# Editing an antibody against a Brachyspira protein

The target was a putative phage-associated protein from Brachyspira, and the binder was an antibody Fv.

Target sequence: MKYIAKEKTKRQKMLAKIHIGKKYLGLNEYDYRIFLKAATGKESTKYMSIDELKEVLNSMNSAGFNTSVHTHKSKYFYVSAYDTRYLSEKQVKYIKGLWWQNAKNPNEETLRAFIKRITAKNSLSECGQKEANILITALQEIKK

Starting design: VH: EVQLQQSGAELVRPGALVKLSCKASGFSVTDGEIHWVKQRPEQGLELIGWIAVFDDVTIYDPKFQDKASITADTSSNTAYLQLSSLTSEDTAVYYCARLYGAPFDYWGQGTTLTVSS VL: DIKMTQSPSSMSASLGESVTITCKASRDIGNLLSWYQQKPWKSPKTLIYYANRLADGVPSRFSGSGSGQDYSLTISSLESDDTATYYCLQLGDSIGTFGSGTKLELK

In silico complex, binder last:
Amino acid sequence: MKYIAKEKTKRQKMLAKIHIGKKYLGLNEYDYRIFLKAATGKESTKYMSIDELKEVLNSMNSAGFNTSVHTHKSKYFYVSAYDTRYLSEKQVKYIKGLWWQNAKNPNEETLRAFIKRITAKNSLSECGQKEANILITALQEIKK
Amino acid sequence: EVQLQQSGAELVRPGALVKLSCKASGFSVTDGEIHWVKQRPEQGLELIGWIAVFDDVTIYDPKFQDKASITADTSSNTAYLQLSSLTSEDTAVYYCARLYGAPFDYWGQGTTLTVSS
Amino acid sequence: DIKMTQSPSSMSASLGESVTITCKASRDIGNLLSWYQQKPWKSPKTLIYYANRLADGVPSRFSGSGSGQDYSLTISSLESDDTATYYCLQLGDSIGTFGSGTKLELK
């Protein structure tokens, strides 16, 4: 019974976040159902698994609704013009590639936390060549 | 026409249980959210919680988590607010309100609950 | 847990004047802020939703503005029918929070 009750509680919190995202993105009932179906193949969250609910939240994040996902693993990374203020696209790809390869929970938020810890800068957009070299060295030393 | 019709006034004793109803017409209770709002005499508005029937989700303000139970019956198109272990602090007007597009675009007329000690 | 600070708690104004009521959230609520009018013994009525969107049937002399944590409701060209209590509501959290209300009285 404890496992079932715990699953329901986690589910309720995720559903609450999804409903905040629905409002934030301005989805009426019709567009919400289309959004859910596009993300998971299902028109209602009622029968979604926890993993499917995570996919809905990921889709909402991609559409502009930011959520706190400290333990969420992102499958892909993106190089934006913001990331390349001082560093080349090649350098940013390499640094992010190492993070996605070597980190336990690779995503943009965990990358920013790592950068701050190692260089005291808040993001790659604040990093010059000195910080890039420090980051690459530290990333190559992460235990697998 | 969209309407939320609430049940009539209640006079109950402390410790009792009461179930207030909010019947939807002109839309299905499965669409959007139904919120319950408490207003004590000459006081402001407090959200108790809400239900989204389509997604099978019910959320409560922590202050009301052990006081309130929100349910709905799709066959009668009615949402319910159940209040337990009633005290004089529960004496209030209770509103239901729909969140569908615009937040609280329609409100019920309110149900007055009086808990006489 | 989002706290809403609404001010002023009461105000008096003359017909034809403009008044502004403010709500401040304890954190960024992403424009998920609505305004309601309540007259004695009546259900609240929606005026503005999502910070600046006018609800159907509401006169254009009501307007909302703001973003992030700071929001305001402006009522221009006050009419006697505007005597009421006004509430803001945030929906940027799993459960919404009303402001404490502003009583508006016409002189």
């Amino acid at each position: 019974m404890k496992y079932i009750a715990k699953e329901k509680t986690k589910r309720q919190k995720m559903l609450a976040k999804i409903h905040i995202g629905k409002k934030y993105l301005g989805l009426n009932e019709y567009d919400y159902r289309i959004f859910l179906k596009a993300a998971t193949g299902k028109e209602s969250t009622k029968y979604m698994s926890i993993d499917e609910l995570k996919e809905v939240l990921n889709s909402m994040n991609s559409a502009g609704f930011n959520t706190s996902v400290h333990t969420h693993k992102s499958k892909y990374f993106y190089v934006s013009a913001y990331d390349t203020r001082y560093l080349s696209e090649k350098q940013v790809k390499y640094i992010k590639g190492l993070w996605w390869q070597n980190a336990k929970n690779p995503n943009e938020e965990t990358l920013r936390a790592f950068i701050k810890r190692i260089t005291a800068k808040n993001s790659l957009s604040e990093c010059g060549q000195k910080e890039a070299n420090i980051l690459i060295t530290a990333l190559q030393e992460i235990k697998k | 026409e969209v309407q939320l019709q609430q049940s009539g006034a209640e006079l109950v004793r402390p410790g009792a249980l009461v179930k207030l109803s909010c019947k939807a017409s002109g839309f299905s209770v499965t669409d959007g959210e139904i919120h319950w709002v408490k207003q004590r005499p000459e006081q402001g508005l407090e959200l108790i919680g809400w239900i989204a029937v389509f997604d099978d989700v019910t959320i409560y303000d922590p202050k009301f988590q052990d006081k309130a139970s929100i349910t709905a019956d799709t066959s009668s198109n009615t949402a319910y607010l159940q209040l337990s272990s009633l005290t004089s602090e529960d004496t209030a007007v209770y509103y239901c309100a729909r969140l569908y597009g615009a937040p609280f675009d329609y409100w019920g007329q309110g149900t007055t609950l009086t808990v006489s000690s | 847990d989002i706290k809403m600070t609404q001010s002023p708690s009461s105000m008096s104004a003359s017909l034809g004047e403009s008044v502004t009521i403010t709500c401040k959230a304890s954190r960024d609520i992403g424009n998920l802020l609505s305004w309601y009018q309540q007259k004695p013994w009546k259900s609240p009525k929606t005026l503005i939703y999502y910070a600046n969107r006018l609800a159907d049937g509401v006169p254009s002399r009501f307007s909302g503005s703001g973003s992030g944590q700071d929001y305001s409701l402006t009522i221009s060209s006050l009419e006697s029918d505007d005597t009421a209590t006004y509430y803001c509501l945030q929906l940027g959290d799993s459960i919404g929070t009303f402001g404490s209300g502003t009583k508006l009285e016409l002189k």

The target's site was largely helical and rich in lysine. It offered nonpolar surface at L15 and A16, charges at K23, E29 and R33, and hydrogen-bonding groups at H19, Y32 and the loop from E43 to K46. Numbering is sequential along each chain.

All structures and binding outcomes here were computed predictions, not measurements. Each variant was compared with the baseline, the best design up to that point.

## 1. Heavy W50S

Heavy W50, in CDR-H2, rested against target H19. With serine there, the design ranked far lower, and no reliable pose emerged. The broad indole ring probably gave support that a small side chain could not.

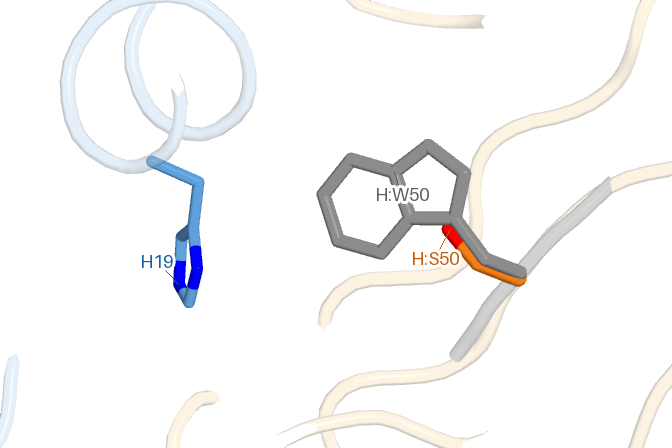
Heavy W50S beside target H19, with the old side chain gray, the new one orange and target residues blue. Dashes in these pictures mark polar contacts in a single prediction; the discussion ignores those that don't recur across predictions.

## 2. Heavy D55Y

Heavy D55, also in CDR-H2, hydrogen-bonded to target H19, Y32 and T45. Tyrosine was strongly disfavored by the calculation. The complex could not be placed with confidence, perhaps because a bulky ring disrupted the polar network around the compact carboxylate.

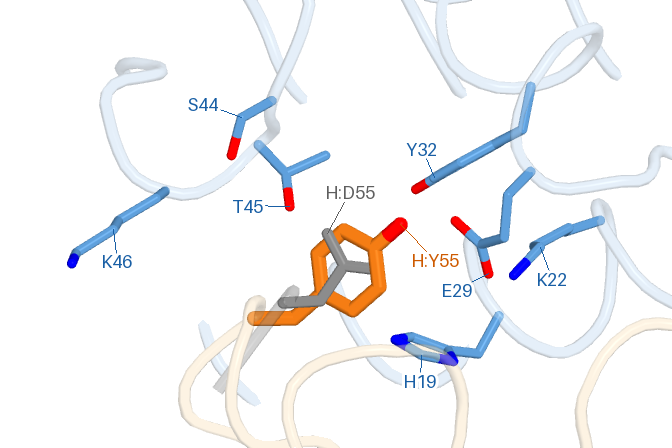
Heavy D55Y among target residues including H19, Y32 and T45.

## 3. Heavy A52R

Arginine replaced heavy A52, a CDR-H2 residue that only grazed target H19. The result was a far poorer predicted binder with no dependable pose. There may have been no room for a long, charged side chain.

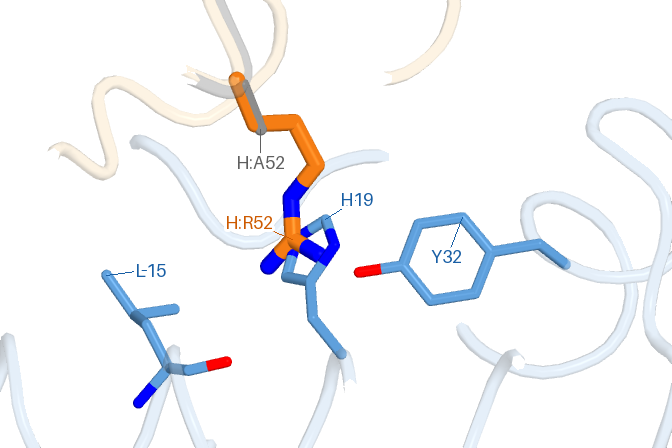
Heavy A52R with target L15, H19 and Y32.

## 4. Heavy G32S

In CDR-H1, the backbone of heavy G32 hydrogen-bonded to target E29. Serine left the ranking about the same, so the baseline stayed. It merely brushed E29, but the pose shifted and heavy E33 gained a salt bridge to target K22, so gains and losses may have cancelled.

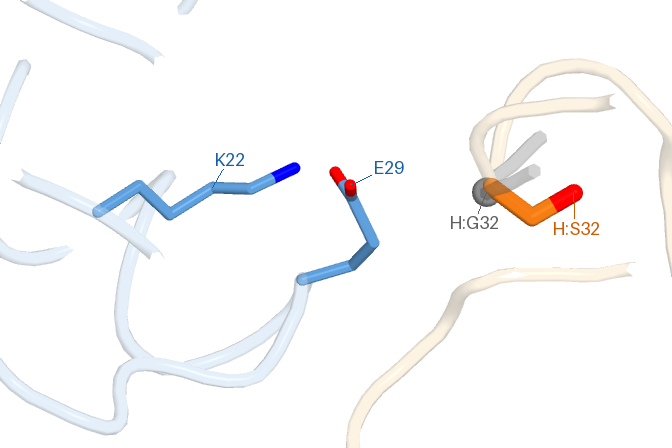
Heavy G32S near target K22 and E29.

## 5. Heavy I59F

Heavy I59, in CDR-H2, lay against target Q12 and A16. With phenylalanine the modelled interface improved, and this variant became the baseline.

The ring kept both contacts and added target L15, suggesting better coverage of the helix's nonpolar face. As the pose adjusted, heavy P62 and K63 met target A5 and Y3, although heavy E33 lost its hydrogen bond to target H19.

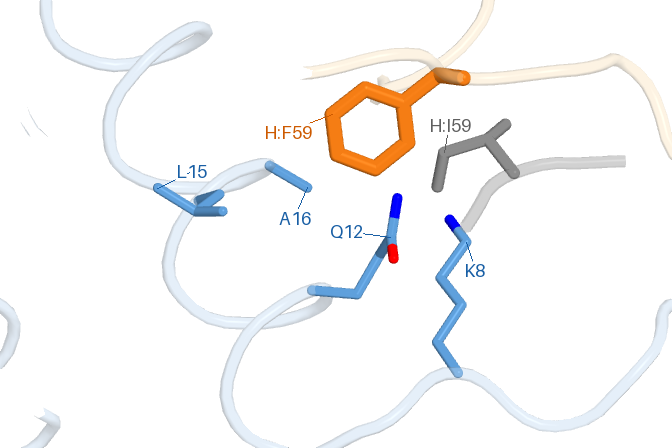
Heavy I59F with target K8, Q12, L15 and A16.

## 6. Heavy D55S

Heavy D55 now hydrogen-bonded to target H19, Y32, S44 and T45. Changed to serine, it gave a variant that ranked lower. The pose moved, and serine made only faint contacts. Although polar, it probably lacked the reach and the paired oxygens needed to hold several partners.

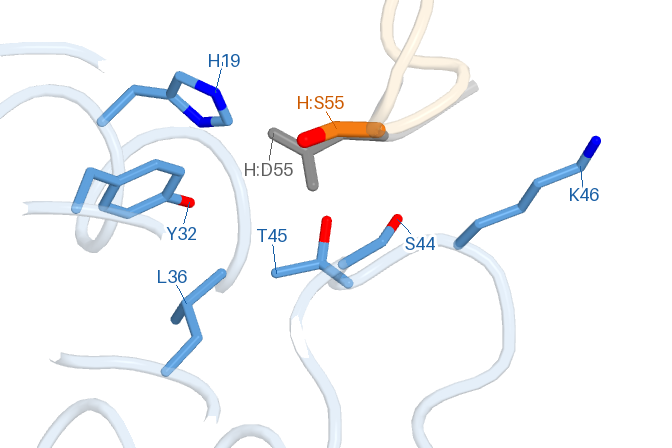
Heavy D55S amid target residues including H19, Y32, S44 and T45.

## 7. Heavy A102V

Valine replaced heavy A102, a CDR-H3 residue with no lasting target contact. The calculation favored neither version, and alanine stayed. Some polar contacts rearranged elsewhere, but valine likewise failed to engage the target, which may explain the tie.

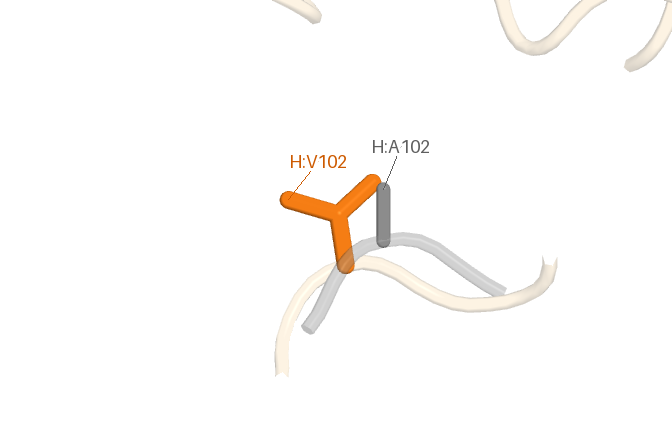
Heavy A102V, with no target residue close enough to draw.

## 8. Heavy F54H and light S94Y

Heavy F54, in CDR-H2, leaned on target R33 and S44, while light S94, in CDR-L3, hydrogen-bonded to target K8. Changing them to histidine and tyrosine gave a better predicted binder, and both edits entered the baseline.

Histidine preserved the old ring's contacts and added a hydrogen bond to the backbone of target E43, which a phenyl ring cannot make. Tyrosine settled against target A16. Either edit could have helped, as neither was tested alone.

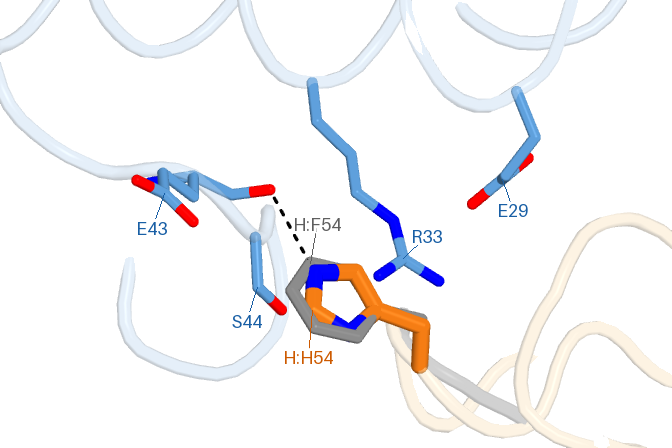
Heavy F54H with target E29, R33, E43 and S44.

## 9. Heavy G32R

Heavy G32, still bonded through its backbone to target E29, became arginine. By the model, this variant was less likely to bind. Arginine hardly met E29, and heavy Y100 lost its backbone bond to that residue. Since serine had been tolerated, bulk or charge seemed a likelier cause than the loss of glycine itself.

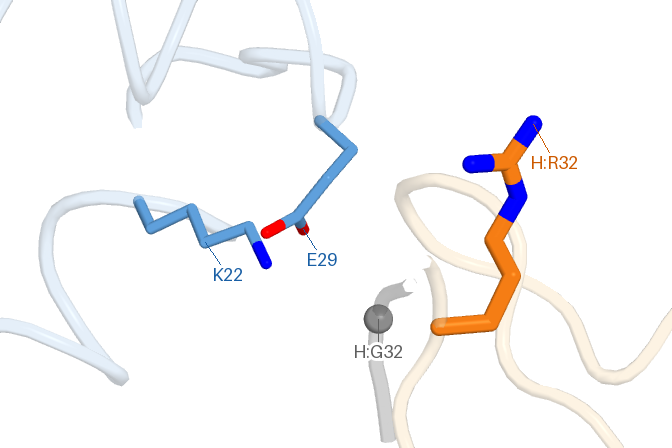
Heavy G32R near target K22 and E29.

## 10. Light L54V

Light L54, in CDR-L2, had no persistent contact with the target. Shortening it to valine made little difference to the ranking, and the edit was not kept. Valine also stayed clear of the target, so it probably had little to influence.

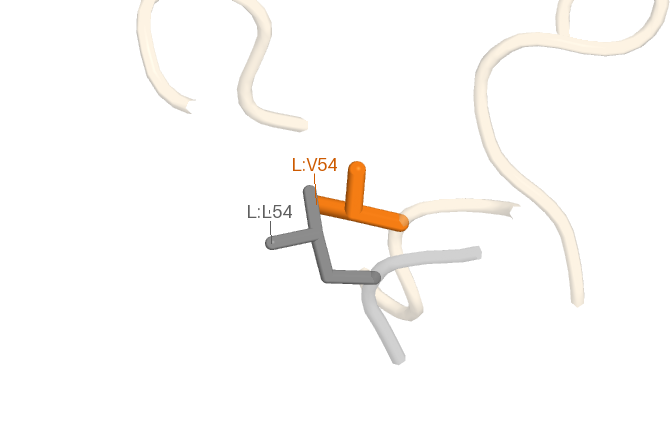
Light L54V, with no target residue near enough to show.

## 11. Heavy D55Y and light N52Y

Tyrosines replaced both heavy D55, bonded to target H19, Y32, S44 and T45, and light N52, which had no regular target partner. The modelled interface deteriorated sharply.

In a shifted pose, heavy Y55 hydrogen-bonded to target E29 and R33, but heavy framework contacts with target Y3, I4 and A5 were lost. Light Y52 only skimmed target S125. Heavy D55Y was the likelier cause, having fared badly alone.

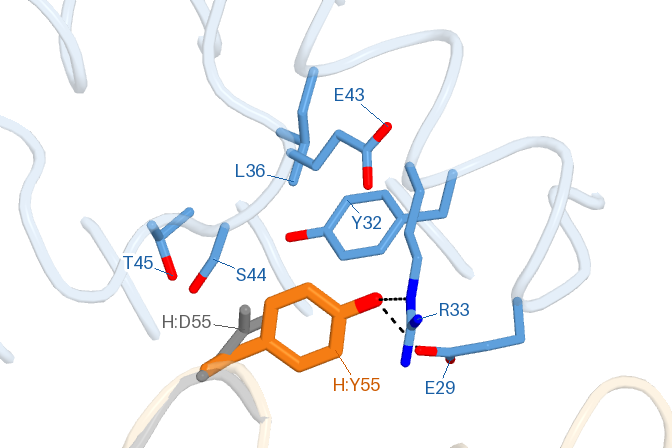
Heavy D55Y among target residues including E29, Y32, R33 and L36.

## 12. Heavy F59I

Heavy F59, lying against target K8, L15 and A16, was returned to isoleucine. The reversion ranked far lower. Isoleucine reached just target Q12 and A16, supporting the inference that the larger, flat ring fitted this surface better.

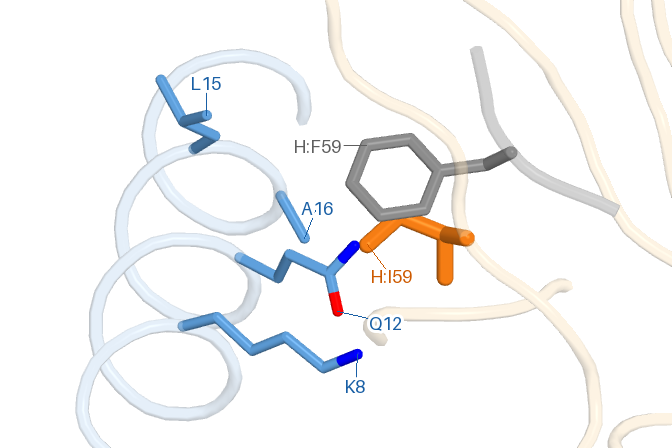
Heavy F59I with target K8, Q12, L15 and A16.

## 13. Heavy Y100I

Heavy Y100, in CDR-H3, contacted target N28 and E29 and shared a backbone hydrogen bond with E29. Isoleucine ranked about level with it and was not adopted. The new residue scarcely reached E29, and the contacts did not explain why that cost so little.

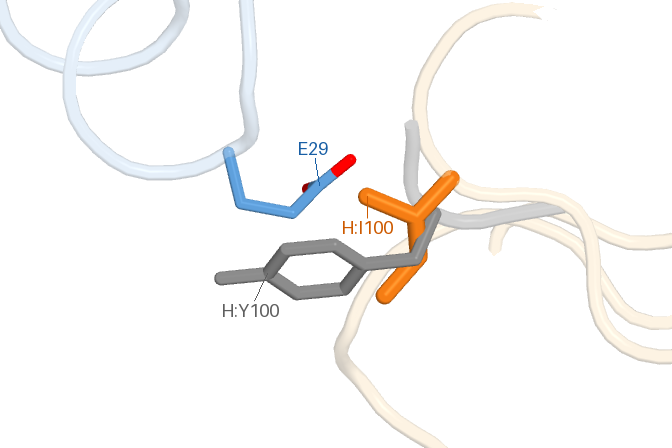
Heavy Y100I beside target E29.

## 14. Heavy D55F

Phenylalanine took the place of heavy D55, the hydrogen-bond partner of target H19, Y32, S44 and T45. The calculation heavily disfavored it and found no trustworthy pose. A bulky side chain without polar groups presumably left those partners unsatisfied.

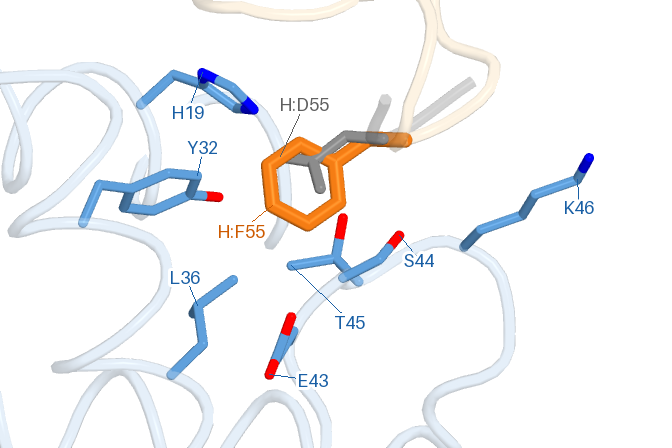
Heavy D55F among target residues including H19, Y32, S44 and T45.

## 15. Heavy F59W and light D56S

Heavy F59, in contact with target K8, L15 and A16, became tryptophan, while light D56, with no stable target contact, became serine. Together they produced a much poorer predicted binder.

Tryptophan gained target Q12 and K13 but lost L15, the pose shifted, and heavy D55 lost its bond to target S44. Light S56 remained unengaged. An oversized ring was a plausible cause, though the edits were not separated.

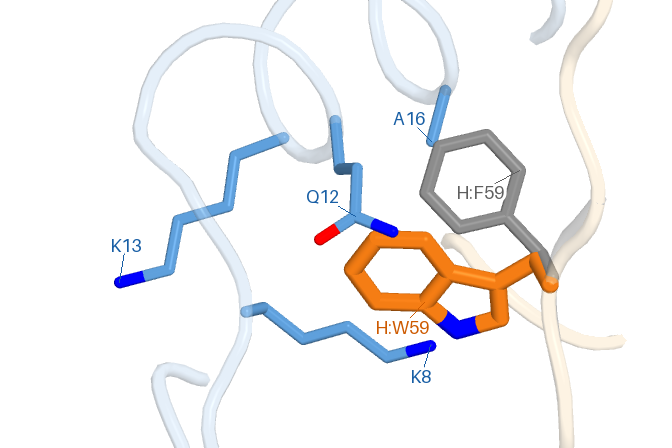
Heavy F59W with target K8, Q12, K13 and A16.

## 16. Light G30I

Light G30, in CDR-L1, made only glancing contact with target Y24. The isoleucine variant ranked higher and became the baseline. Its side chain nestled against target Y24 and F65, probably covering aromatic surface that glycine had left exposed.

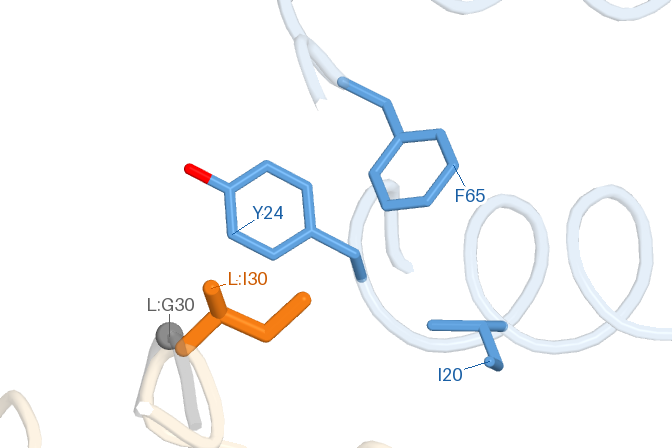
Light G30I with target I20, Y24 and F65.

## 17. Light Y50K and light R53W

In CDR-L2, light Y50 lightly touched target K23, and light R53 had no consistent target partner. With lysine and tryptophan in their places, predicted binding was essentially unchanged, and neither edit was kept. Lysine hydrogen-bonded to the backbone of target Y24, while tryptophan found no lasting contact. Light I30 lost target F65, possibly offsetting the new bond.

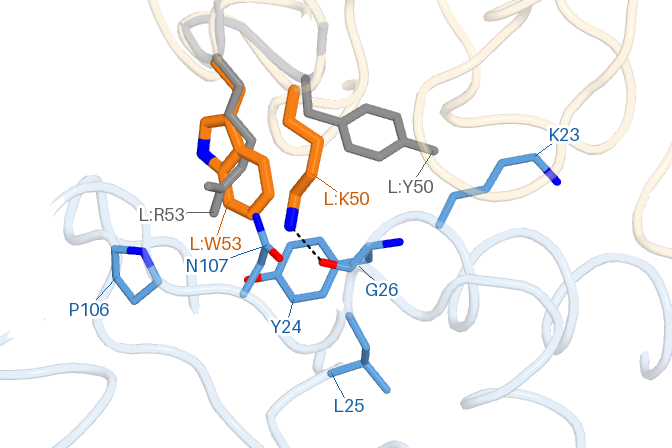
Light Y50K and light R53W near target residues including K23, Y24 and G26.

## The resulting design

The best design was variant 16, carrying heavy F54H, heavy I59F, light G30I and light S94Y. It ranked far higher than the starting design, and its interface was predicted with confidence.

Final design: VH: EVQLQQSGAELVRPGALVKLSCKASGFSVTDGEIHWVKQRPEQGLELIGWIAVHDDVTFYDPKFQDKASITADTSSNTAYLQLSSLTSEDTAVYYCARLYGAPFDYWGQGTTLTVSS VL: DIKMTQSPSSMSASLGESVTITCKASRDIINLLSWYQQKPWKSPKTLIYYANRLADGVPSRFSGSGSGQDYSLTISSLESDDTATYYCLQLGDYIGTFGSGTKLELK

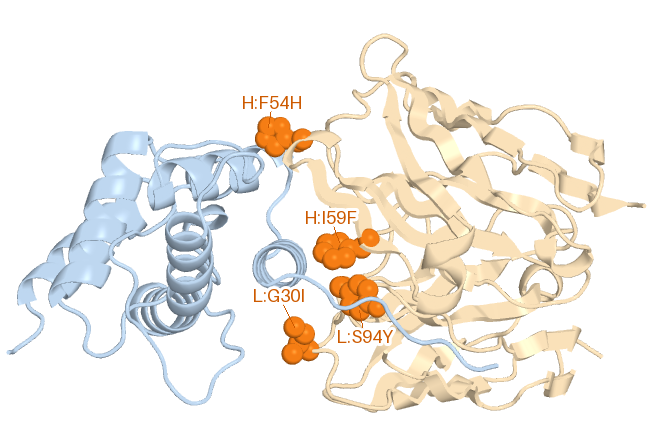
The whole final complex, with the target pale blue, the binder pale orange and side chains that differ from the start as orange spheres.

## What this target wants from a binder

The predictions favored an interface centered on CDR-H2. Aspartate at heavy 55 linked target H19, Y32, S44 and T45, and every replacement tried ranked lower. Nearby, the model preferred tryptophan to serine at heavy 50, and phenylalanine to isoleucine at heavy 59, against the helix bearing target A16.

Around that core, it favored a nonpolar isoleucine at light 30, facing target Y24 and F65, and the combination of histidine at heavy 54 with tyrosine at light 94.

The predictions argued against arginine in place of the small residues at heavy 32 and 52, against aromatic rings at heavy 55 and, less certainly, against tryptophan at heavy 59. Conservative edits away from the target, at heavy 102 and light 54, offered no predicted gain.